# An antibody Fv against a beta-mannosidase Ig-fold domain-containing protein

Target, from *Novipirellula artificiosorum*: MDVHHRPTLKVMFVEDGIQISTDNFARQVTLEVPGGSGTVFEDNYFDLVPGTSRTIRLIHATKGNTVRVSAVSAEPVEVEIP

Starting Fv, numbered sequentially along each chain (H: heavy, L: light; unprefixed residues are the target's): VH: EVQLQQSGPELVKPGASVKMSCKASGYDFTEYSMHWVKQKPGQGLEWIGYIWPYDGETKYNEKFKGKATLTSDKSSSTAYMELSSLTSEDSAVYYCARKHGGLYWGQGTLVTVSA VL: DIVMTQSPATLSVTPGDRVSLSCRASQSIQNYLHWYRQKSHESPRLLIKYADELESGIPSRFSGSGSGSDFTLSINSVEPEDVGVYYCQNGPVSSLTFGSGTKLEIK

The predicted pose of the binder on its target:
């Protein structure tokens, strides 16, 4: 882990949900839908190591809404629900 | 019908500040980010940043950090952009745009910086 | 940051021509690519979203294709009202980037 390198999150929607990976250790990866009620993520607030990825299913997703993905010291990444 | 009504043109002096508005109607103002875009005369489009009216979160293009400040007022469904320390390089049309997939644009606010 | 490269810079055509405008991203953006037309003295207007979805109210002569990093906007029969500058724009990333534009003009 490079303690001088802020993690950069890579986020994309795939068939099974939202896929998240990182180029450095990402602590406390957090998903939210700003302004959206009723959307539920099957998992949240997890750590992610380089070389791995997580795919998180969304329940009650509304096309066009934004998922904001953040982690400690990482720039948030926003992706729209297709 | 979704509408973004921007404030009128501004003629301002170098060194001053200007604050423009973007009033949204026809959708839930808090559910979508509001983006701001600069276009100098005869030139392309340059993304400034966004604000989420839901919680006030902002993100800026590095080029505009310290130049632009984005705010919003949920009760009036209005987003604001303030430009500080104006120079002739800030003369442009400034658009607000709601993001829902692509961008849906207001009519623009012309800012002219002149001595 | 992702760089969006549009070509050609200017395209002079005759009404009725089929034209194609290119947009390339410096890295994959999947299908998060949107197209706009800006007529003189107007704000940009959304034409195509998500690379190939025609926006409501846009004539069917417009179409989009591509995914990943190479995208094309096509007009199958150009009309005089299509004069303007066409921009591509990446999303959904936190920072949005526009291409430099392709000016479409009628001979």
């Amino acid at each position: 882990m490079d303690v001088h390198h802020r993690p950069t999150l890579k986020v994309m929607f795939v068939e099974d949900g939202i896929q998240i990976s990182t180029d450095n250790f990402a602590r406390q990866v957090t998903l939210e839908v700003p302004g959206g009620s009723g959307t539920v993520f099957e998992d949240n607030y997890f750590d992610l190591v380089p070389g791995t990825s997580r795919t998180i299913r969304l329940i009650h997703a509304t096309k066009g809404n934004t998922v904001r993905v953040s982690a400690v010291s990482a720039e948030p990444v926003e992706v729209e629900i297709p | 019908e979704v509408q973004l009504q921007q404030s009128g043109p501004e003629l301002v002096k170098p060194g001053a500040s200007v604050k423009m508005s973007c009033k949204a109607s026809g959708y839930d103002f808090t559910e979508y980010s509001m983006h701001w875009v600069k276009q100098k005369p005869g030139q392309g489009l340059e993304w400034i940043g966004y604000i989420w009216p839901y919680d006030g979160e902002t993100k800026y293009n590095e080029k505009f950090k310290g130049k632009a400040t984005l705010t919003s007022d949920k009760s009036s469904s209005t987003a604001y952009m303030e430009l500080s320390s104006l120079t002739s390089e800030d003369s442009a049309v400034y658009y607000c745009a709601r993001k829902h997939g692509g961008l849906y644009w207001g009519q623009g606010t012309l800012v002219t910086v002149s001595a | 940051d992702i760089v969006m490269t549009q070509s050609p810079a200017t395209l002079s055509v005759t009404p009725g021509d089929r034209v194609s405008l290119s947009c390339r991203a410096s890295q994959s953006i999947q299908n998060y690519l949107h197209w706009y037309r800006q007529k003189s003295h107007e704000s940009p207007r959304l034409l195509i979203k998500y690379a190939d979805e025609l926006e409501s109210g846009i004539p069917s002569r417009f179409s989009g294709s591509g995914s990943g990093s190479d995208f094309t906007l096509s007009i199958n029969s150009v009309e005089p009202e299509d004069v303007g500058v066409y921009y591509c724009q990446n999303g959904p990333v936190s920072s949005l980037t526009f291409g430099s534009g392709t000016k479409l003009e009628i001979k």

All structures and binding effects here come from computation, not measurement.

## CDR-H2 and the light-chain loops

For the mutations H:aspartate 55 to glutamate and L:tyrosine 50 to asparagine, predicted binding suffers severely. In the template, the best design so far, H:Asp55 forms a salt bridge with Arg68 and L:Tyr50 hydrogen-bonds to Glu80. The candidate cannot be placed reliably on the target, so the fate of either bond is unknown.

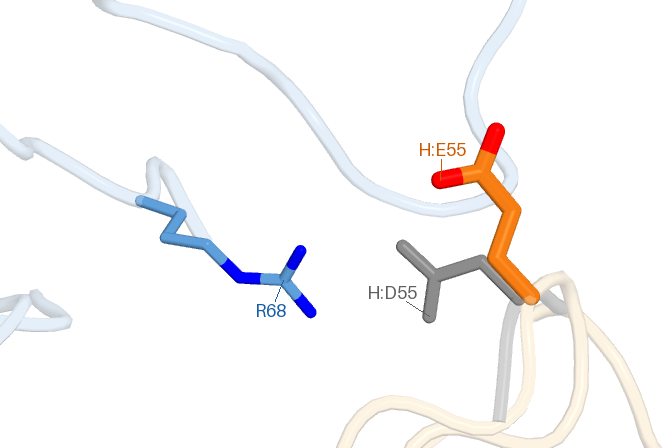
H:Aspartate 55 to glutamate near Arg68, overlaid on the template's pose, with the old side chain gray, the new one orange and target residues blue. These views use one predicted model apiece and draw its polar contacts as dashes; a bond that most other predictions lack is treated as absent in the text.

As long as H:glutamate 57 to leucine and L:valine 93 to isoleucine are included, the binder is expected to outbind the template. H:Leu57 lies against Arg68, as the glutamate did. L:Val93 only grazed Glu78, whereas the larger isoleucine rests on Thr66 and Glu78, plausibly filling spare room. Their shares cannot be separated, and both enter the template.

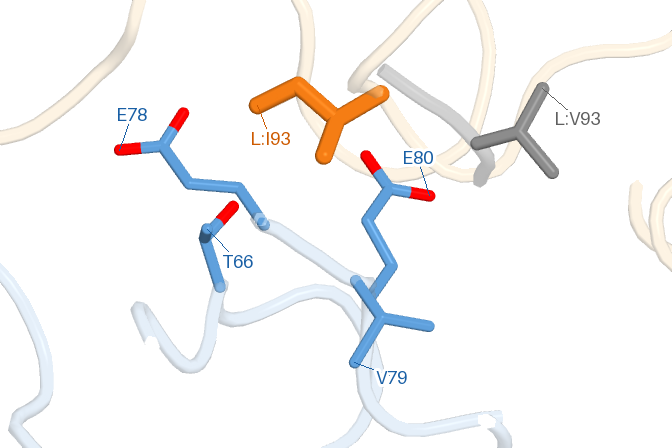
L:Valine 93 to isoleucine beside Thr66, Glu78, Val79 and Glu80, with the old binder overlaid on the new pose.

The binder is altered by L:tyrosine 32 to isoleucine and L:tyrosine 50 to lysine. Its modelled grip is thereby loosened. Both tyrosines hydrogen-bonded to Glu80, L:Tyr32 through the target's backbone. Their replacements lean on Pro82, and the lysine bonds to the Ile81 backbone. These contacts, and a new one between L:Ser94 and Glu78, apparently do not compensate for releasing Glu80.

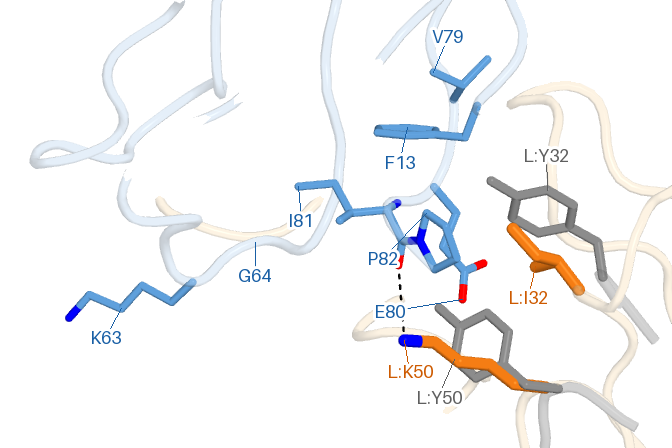
L:Tyrosine 32 to isoleucine and L:tyrosine 50 to lysine, with Phe13, Lys63 and Val79 through Pro82.

## Around Gly64, Glu78 and Arg68

With H:histidine 100 to lysine in place, the candidate roughly matches the template in predicted binding. Either side chain in this CDR-H3 position rests against Gly64, and the added charge finds no partner. The histidine stays.

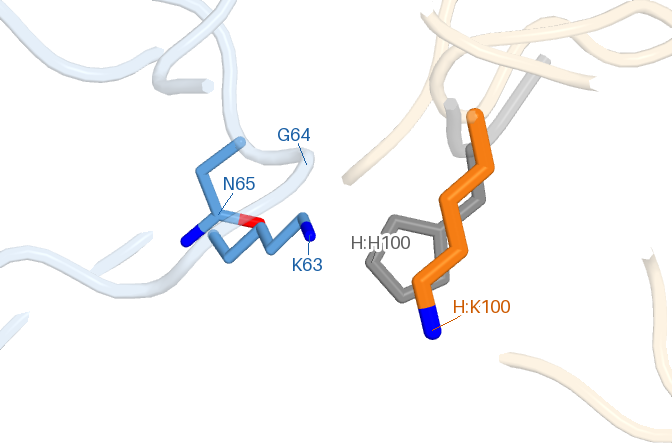
H:Histidine 100 to lysine beside Lys63, Gly64 and Asn65.

For H:tyrosine 50 to tryptophan, the computed verdict is unfavorable. A hydrogen bond to Glu78 gives way to simple packing, and neighboring H:Trp52 loses both its bond and its packing with that glutamate. The bulkier ring probably disturbs this part of CDR-H2.

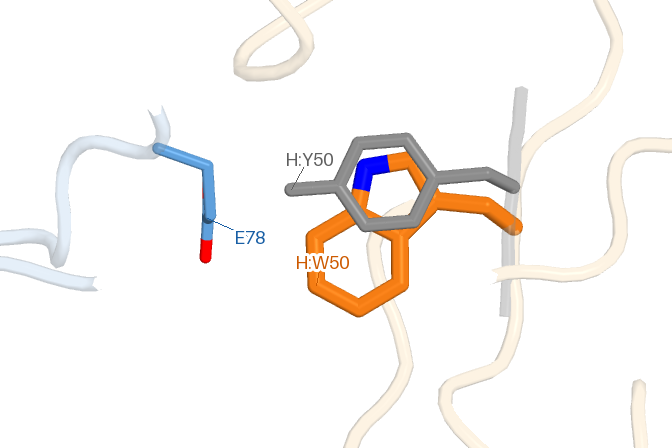
H:Tyrosine 50 to tryptophan beside Glu78.

After H:glycine 101 to asparagine, the binder is predicted to hold on about as tightly as the template. The glycine's backbone hydrogen bond to Glu80 disappears, and the asparagine merely brushes Lys63, Gly64 and Glu80. There seems to be room for a side chain, but this one is not adopted.

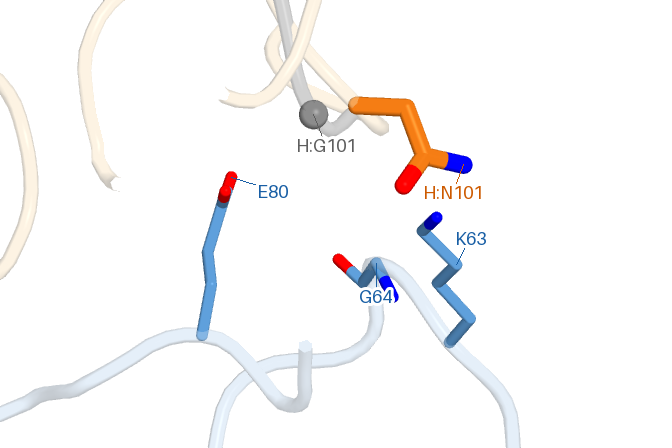
H:Glycine 101 to asparagine beside Lys63, Gly64 and Glu80.

As for H:aspartate 55 to alanine with H:glycine 101 to proline, predicted binding drops sharply. No dependable pose emerges. Alanine cannot form the salt bridge to Arg68, and proline lacks a backbone NH to offer Glu80 and restricts the loop, so either could be responsible.

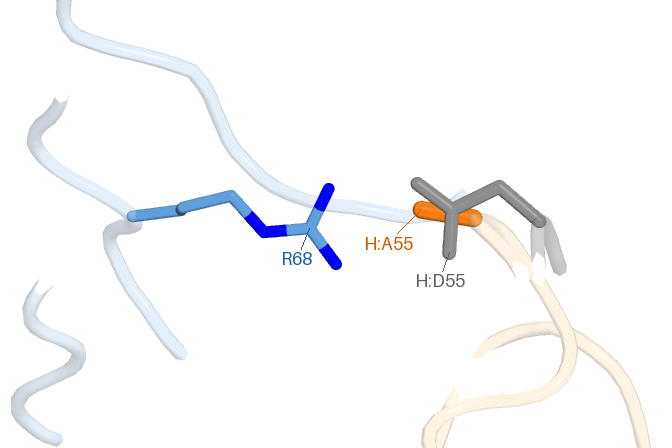
H:Aspartate 55 to alanine near Arg68, overlaid on the template's pose.

## The target's C-terminal end and adjoining surface

Provided it carries H:glycine 101 to histidine and L:tyrosine 50 to methionine, the binder is expected to surpass the template. H:His101 keeps the backbone bond to Glu80, adds a hydrogen bond to the Ile81 backbone, and lies against Lys63, Gly64, Glu80 and Pro82. L:Met50 gives up the tyrosine's contact with Lys63 and bond to Glu80, settling on the nonpolar ring of Pro82. Together they appear to enclose the target's end more fully, and both are carried forward.

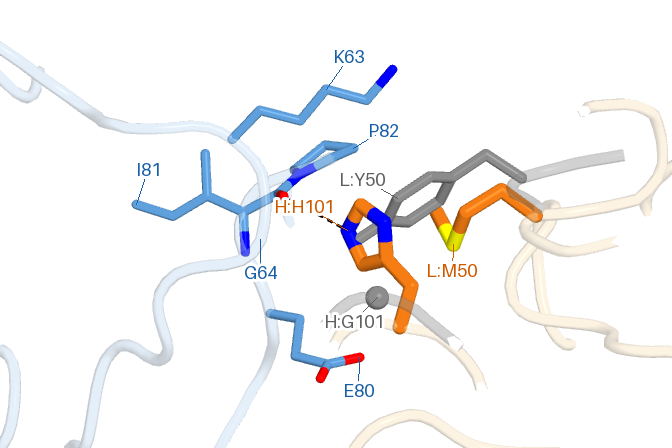
H:Glycine 101 to histidine and L:tyrosine 50 to methionine, with Lys63, Gly64, Glu80, Ile81 and Pro82.

The next candidate is altered by H:tryptophan 52 to phenylalanine and L:proline 92 to tyrosine. Its modelled grip stays much as it was. Phenylalanine still covers Pro34 and Thr66 but loses the packing and hydrogen bond with Glu78, suggesting that these are dispensable here. L:Pro92 only skimmed Glu78 and Val79, and the tyrosine makes no lasting contact. Neither mutation is kept.

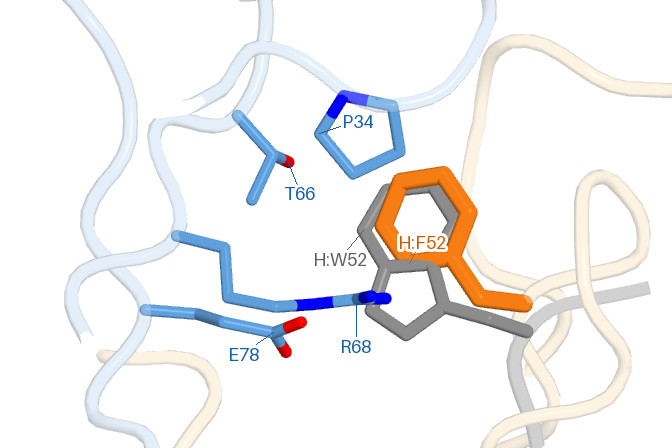
H:Tryptophan 52 to phenylalanine with Pro34, Thr66, Arg68 and Glu78.

With H:histidine 100 to lysine in place again, now beside H:His101, the candidate outperforms the template in the prediction. Position 100 still rests on Gly64, but H:Tyr32 gains a hydrogen bond to Asn65. The benefit may therefore be indirect and, given the earlier neutral result, dependent on the surrounding residues. H:Lys100 joins the template.

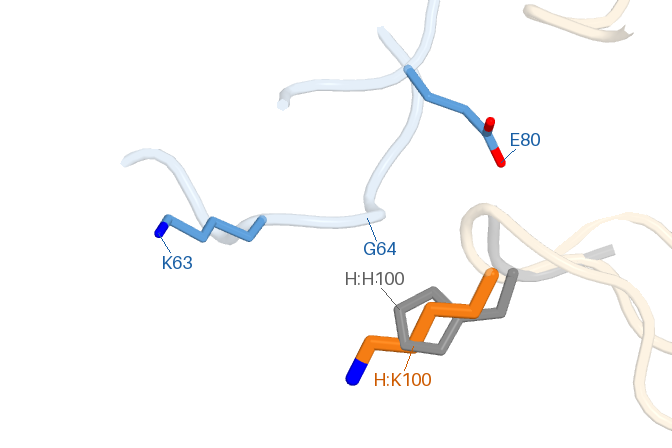
H:Histidine 100 to lysine with Lys63, Gly64 and Glu80.

## The heavy-chain face from Arg68 to Gly35 and Glu78

Turning to H:aspartate 55 to asparagine with L:proline 92 to aspartate, the computed verdict is strongly unfavorable. The complex has no trustworthy model. Asparagine keeps the aspartate's shape without the charge that pairs with Arg68. L:Pro92 had no stable contact to lose, although an acid there might be repelled by Glu78.

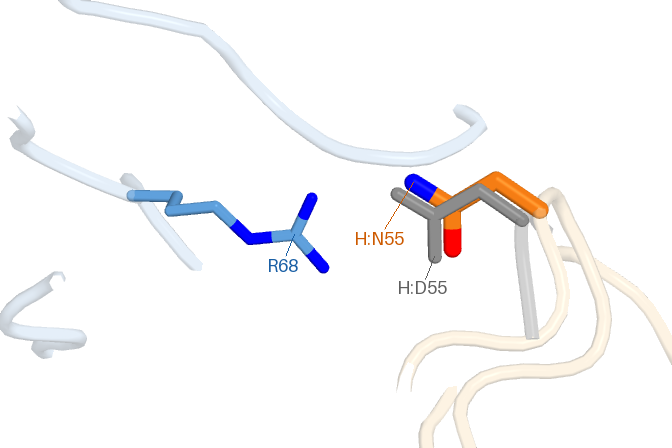
H:Aspartate 55 to asparagine near Arg68, overlaid on the template's pose.

After H:aspartate 55 to leucine alone, the binder is predicted to hold on far more loosely than the template. Again the pose is unresolved, and this time one mutation suffices. Leucine cannot pair with Arg68. Since the glutamate candidate also fared badly, the site may need both the charge and the short reach of aspartate.

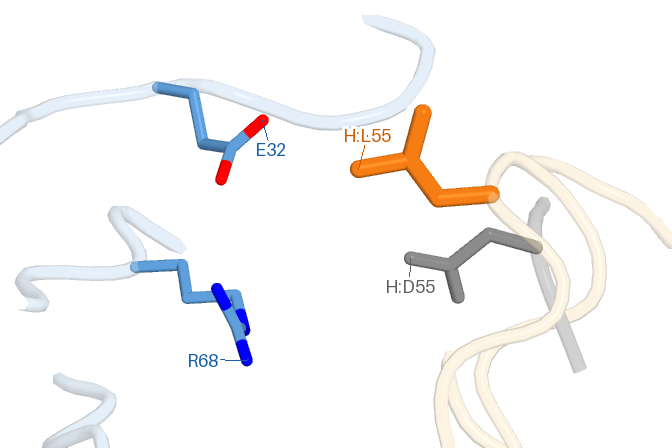
H:Aspartate 55 to leucine with Glu32 and Arg68.

In the case of H:glutamate 31 to tyrosine and H:tyrosine 54 to histidine, predicted binding suffers. Position 31 still touches Gly35, while position 54 still lies on Pro34 and Gly35 and even adds a hydrogen bond to the Gly35 backbone. The contacts do not explain the decline.

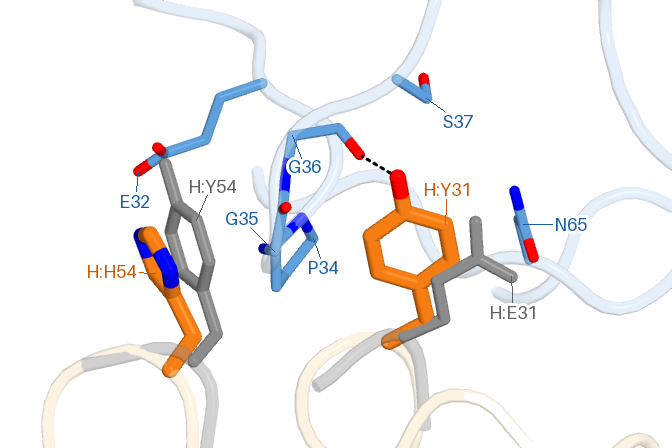
H:Glutamate 31 to tyrosine and H:tyrosine 54 to histidine, with Glu32, Pro34 through Ser37, and Asn65.

As long as H:tryptophan 52 to leucine is included, the binder is expected to underperform the template. Leucine reaches only Pro34, abandoning Thr66 and Glu78. H:Glu31 moves from Gly35 to Asn65, H:Tyr32 trades its Asn65 bond for contact with Gly64, and H:Lys100 leaves Gly64. Because phenylalanine retained Thr66 and was tolerated, a broad aromatic face seems to be what matters.

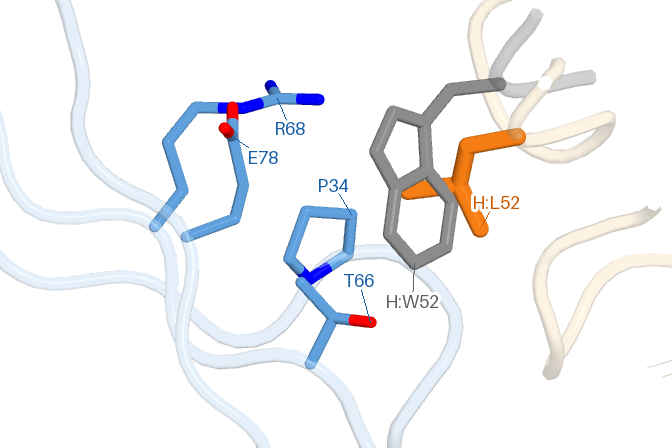
H:Tryptophan 52 to leucine with Pro34, Thr66, Arg68 and Glu78.

The binder is altered by H:tyrosine 50 to histidine. Its modelled grip is essentially unchanged. The shorter ring hardly reaches Glu78 and loses the hydrogen bond, which suggests that tryptophan's earlier cost came mainly from bulk. The tyrosine remains.

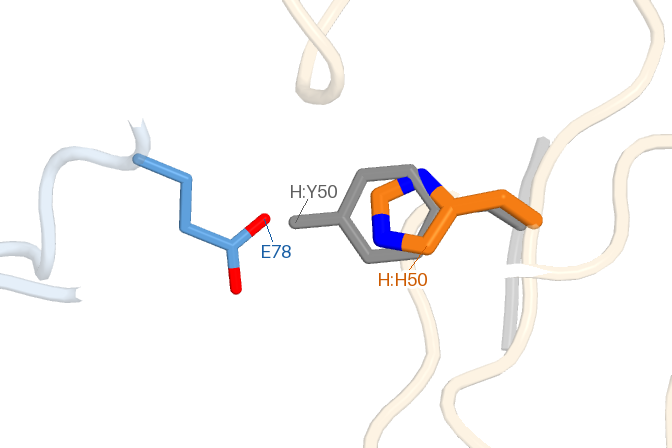
H:Tyrosine 50 to histidine beside Glu78.

## The assembled interface

The best design carries H:Leu57, H:Lys100, H:His101, L:Met50 and L:Ile93. It has a confidently modelled interface and is predicted to bind far better than the starting Fv.

Final sequence: VH: EVQLQQSGPELVKPGASVKMSCKASGYDFTEYSMHWVKQKPGQGLEWIGYIWPYDGLTKYNEKFKGKATLTSDKSSSTAYMELSSLTSEDSAVYYCARKKHGLYWGQGTLVTVSA VL: DIVMTQSPATLSVTPGDRVSLSCRASQSIQNYLHWYRQKSHESPRLLIKMADELESGIPSRFSGSGSGSDFTLSINSVEPEDVGVYYCQNGPISSLTFGSGTKLEIK

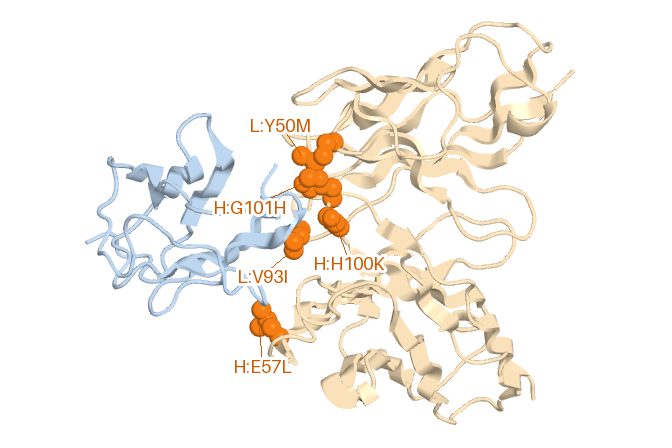
The final complex, with the target pale blue, the binder pale orange and side chains that differ from the start as orange spheres.

## What the target wants

The predictions favor a short acid, H:Asp55, facing Arg68, and an aromatic ring at H:52 spanning Pro34 and Thr66. Glu80 is held throughout the best design by a salt bridge from H:Lys99 and hydrogen bonds from L:Tyr32 and H:His101, while L:Gln30 meets Met12 and the Phe13 backbone. H:Lys99 and L:Gln30 remain untested.

The favored additions are histidine at H:101 with methionine at L:50 around Ile81 and Pro82, and lysine at H:100 in that setting. Nonpolar side chains are also favored as a pair at H:57, against Arg68, and L:93, against Thr66 and Glu78. The hydrogen bonds from H:Tyr50 and H:Trp52 to Glu78 each appear optional.

The predictions argue against replacing H:Asp55, enlarging H:Tyr50 to tryptophan or shrinking H:Trp52 to leucine. They also disfavor pairing L:Ile32 with L:Lys50, or H:Tyr31 with H:His54.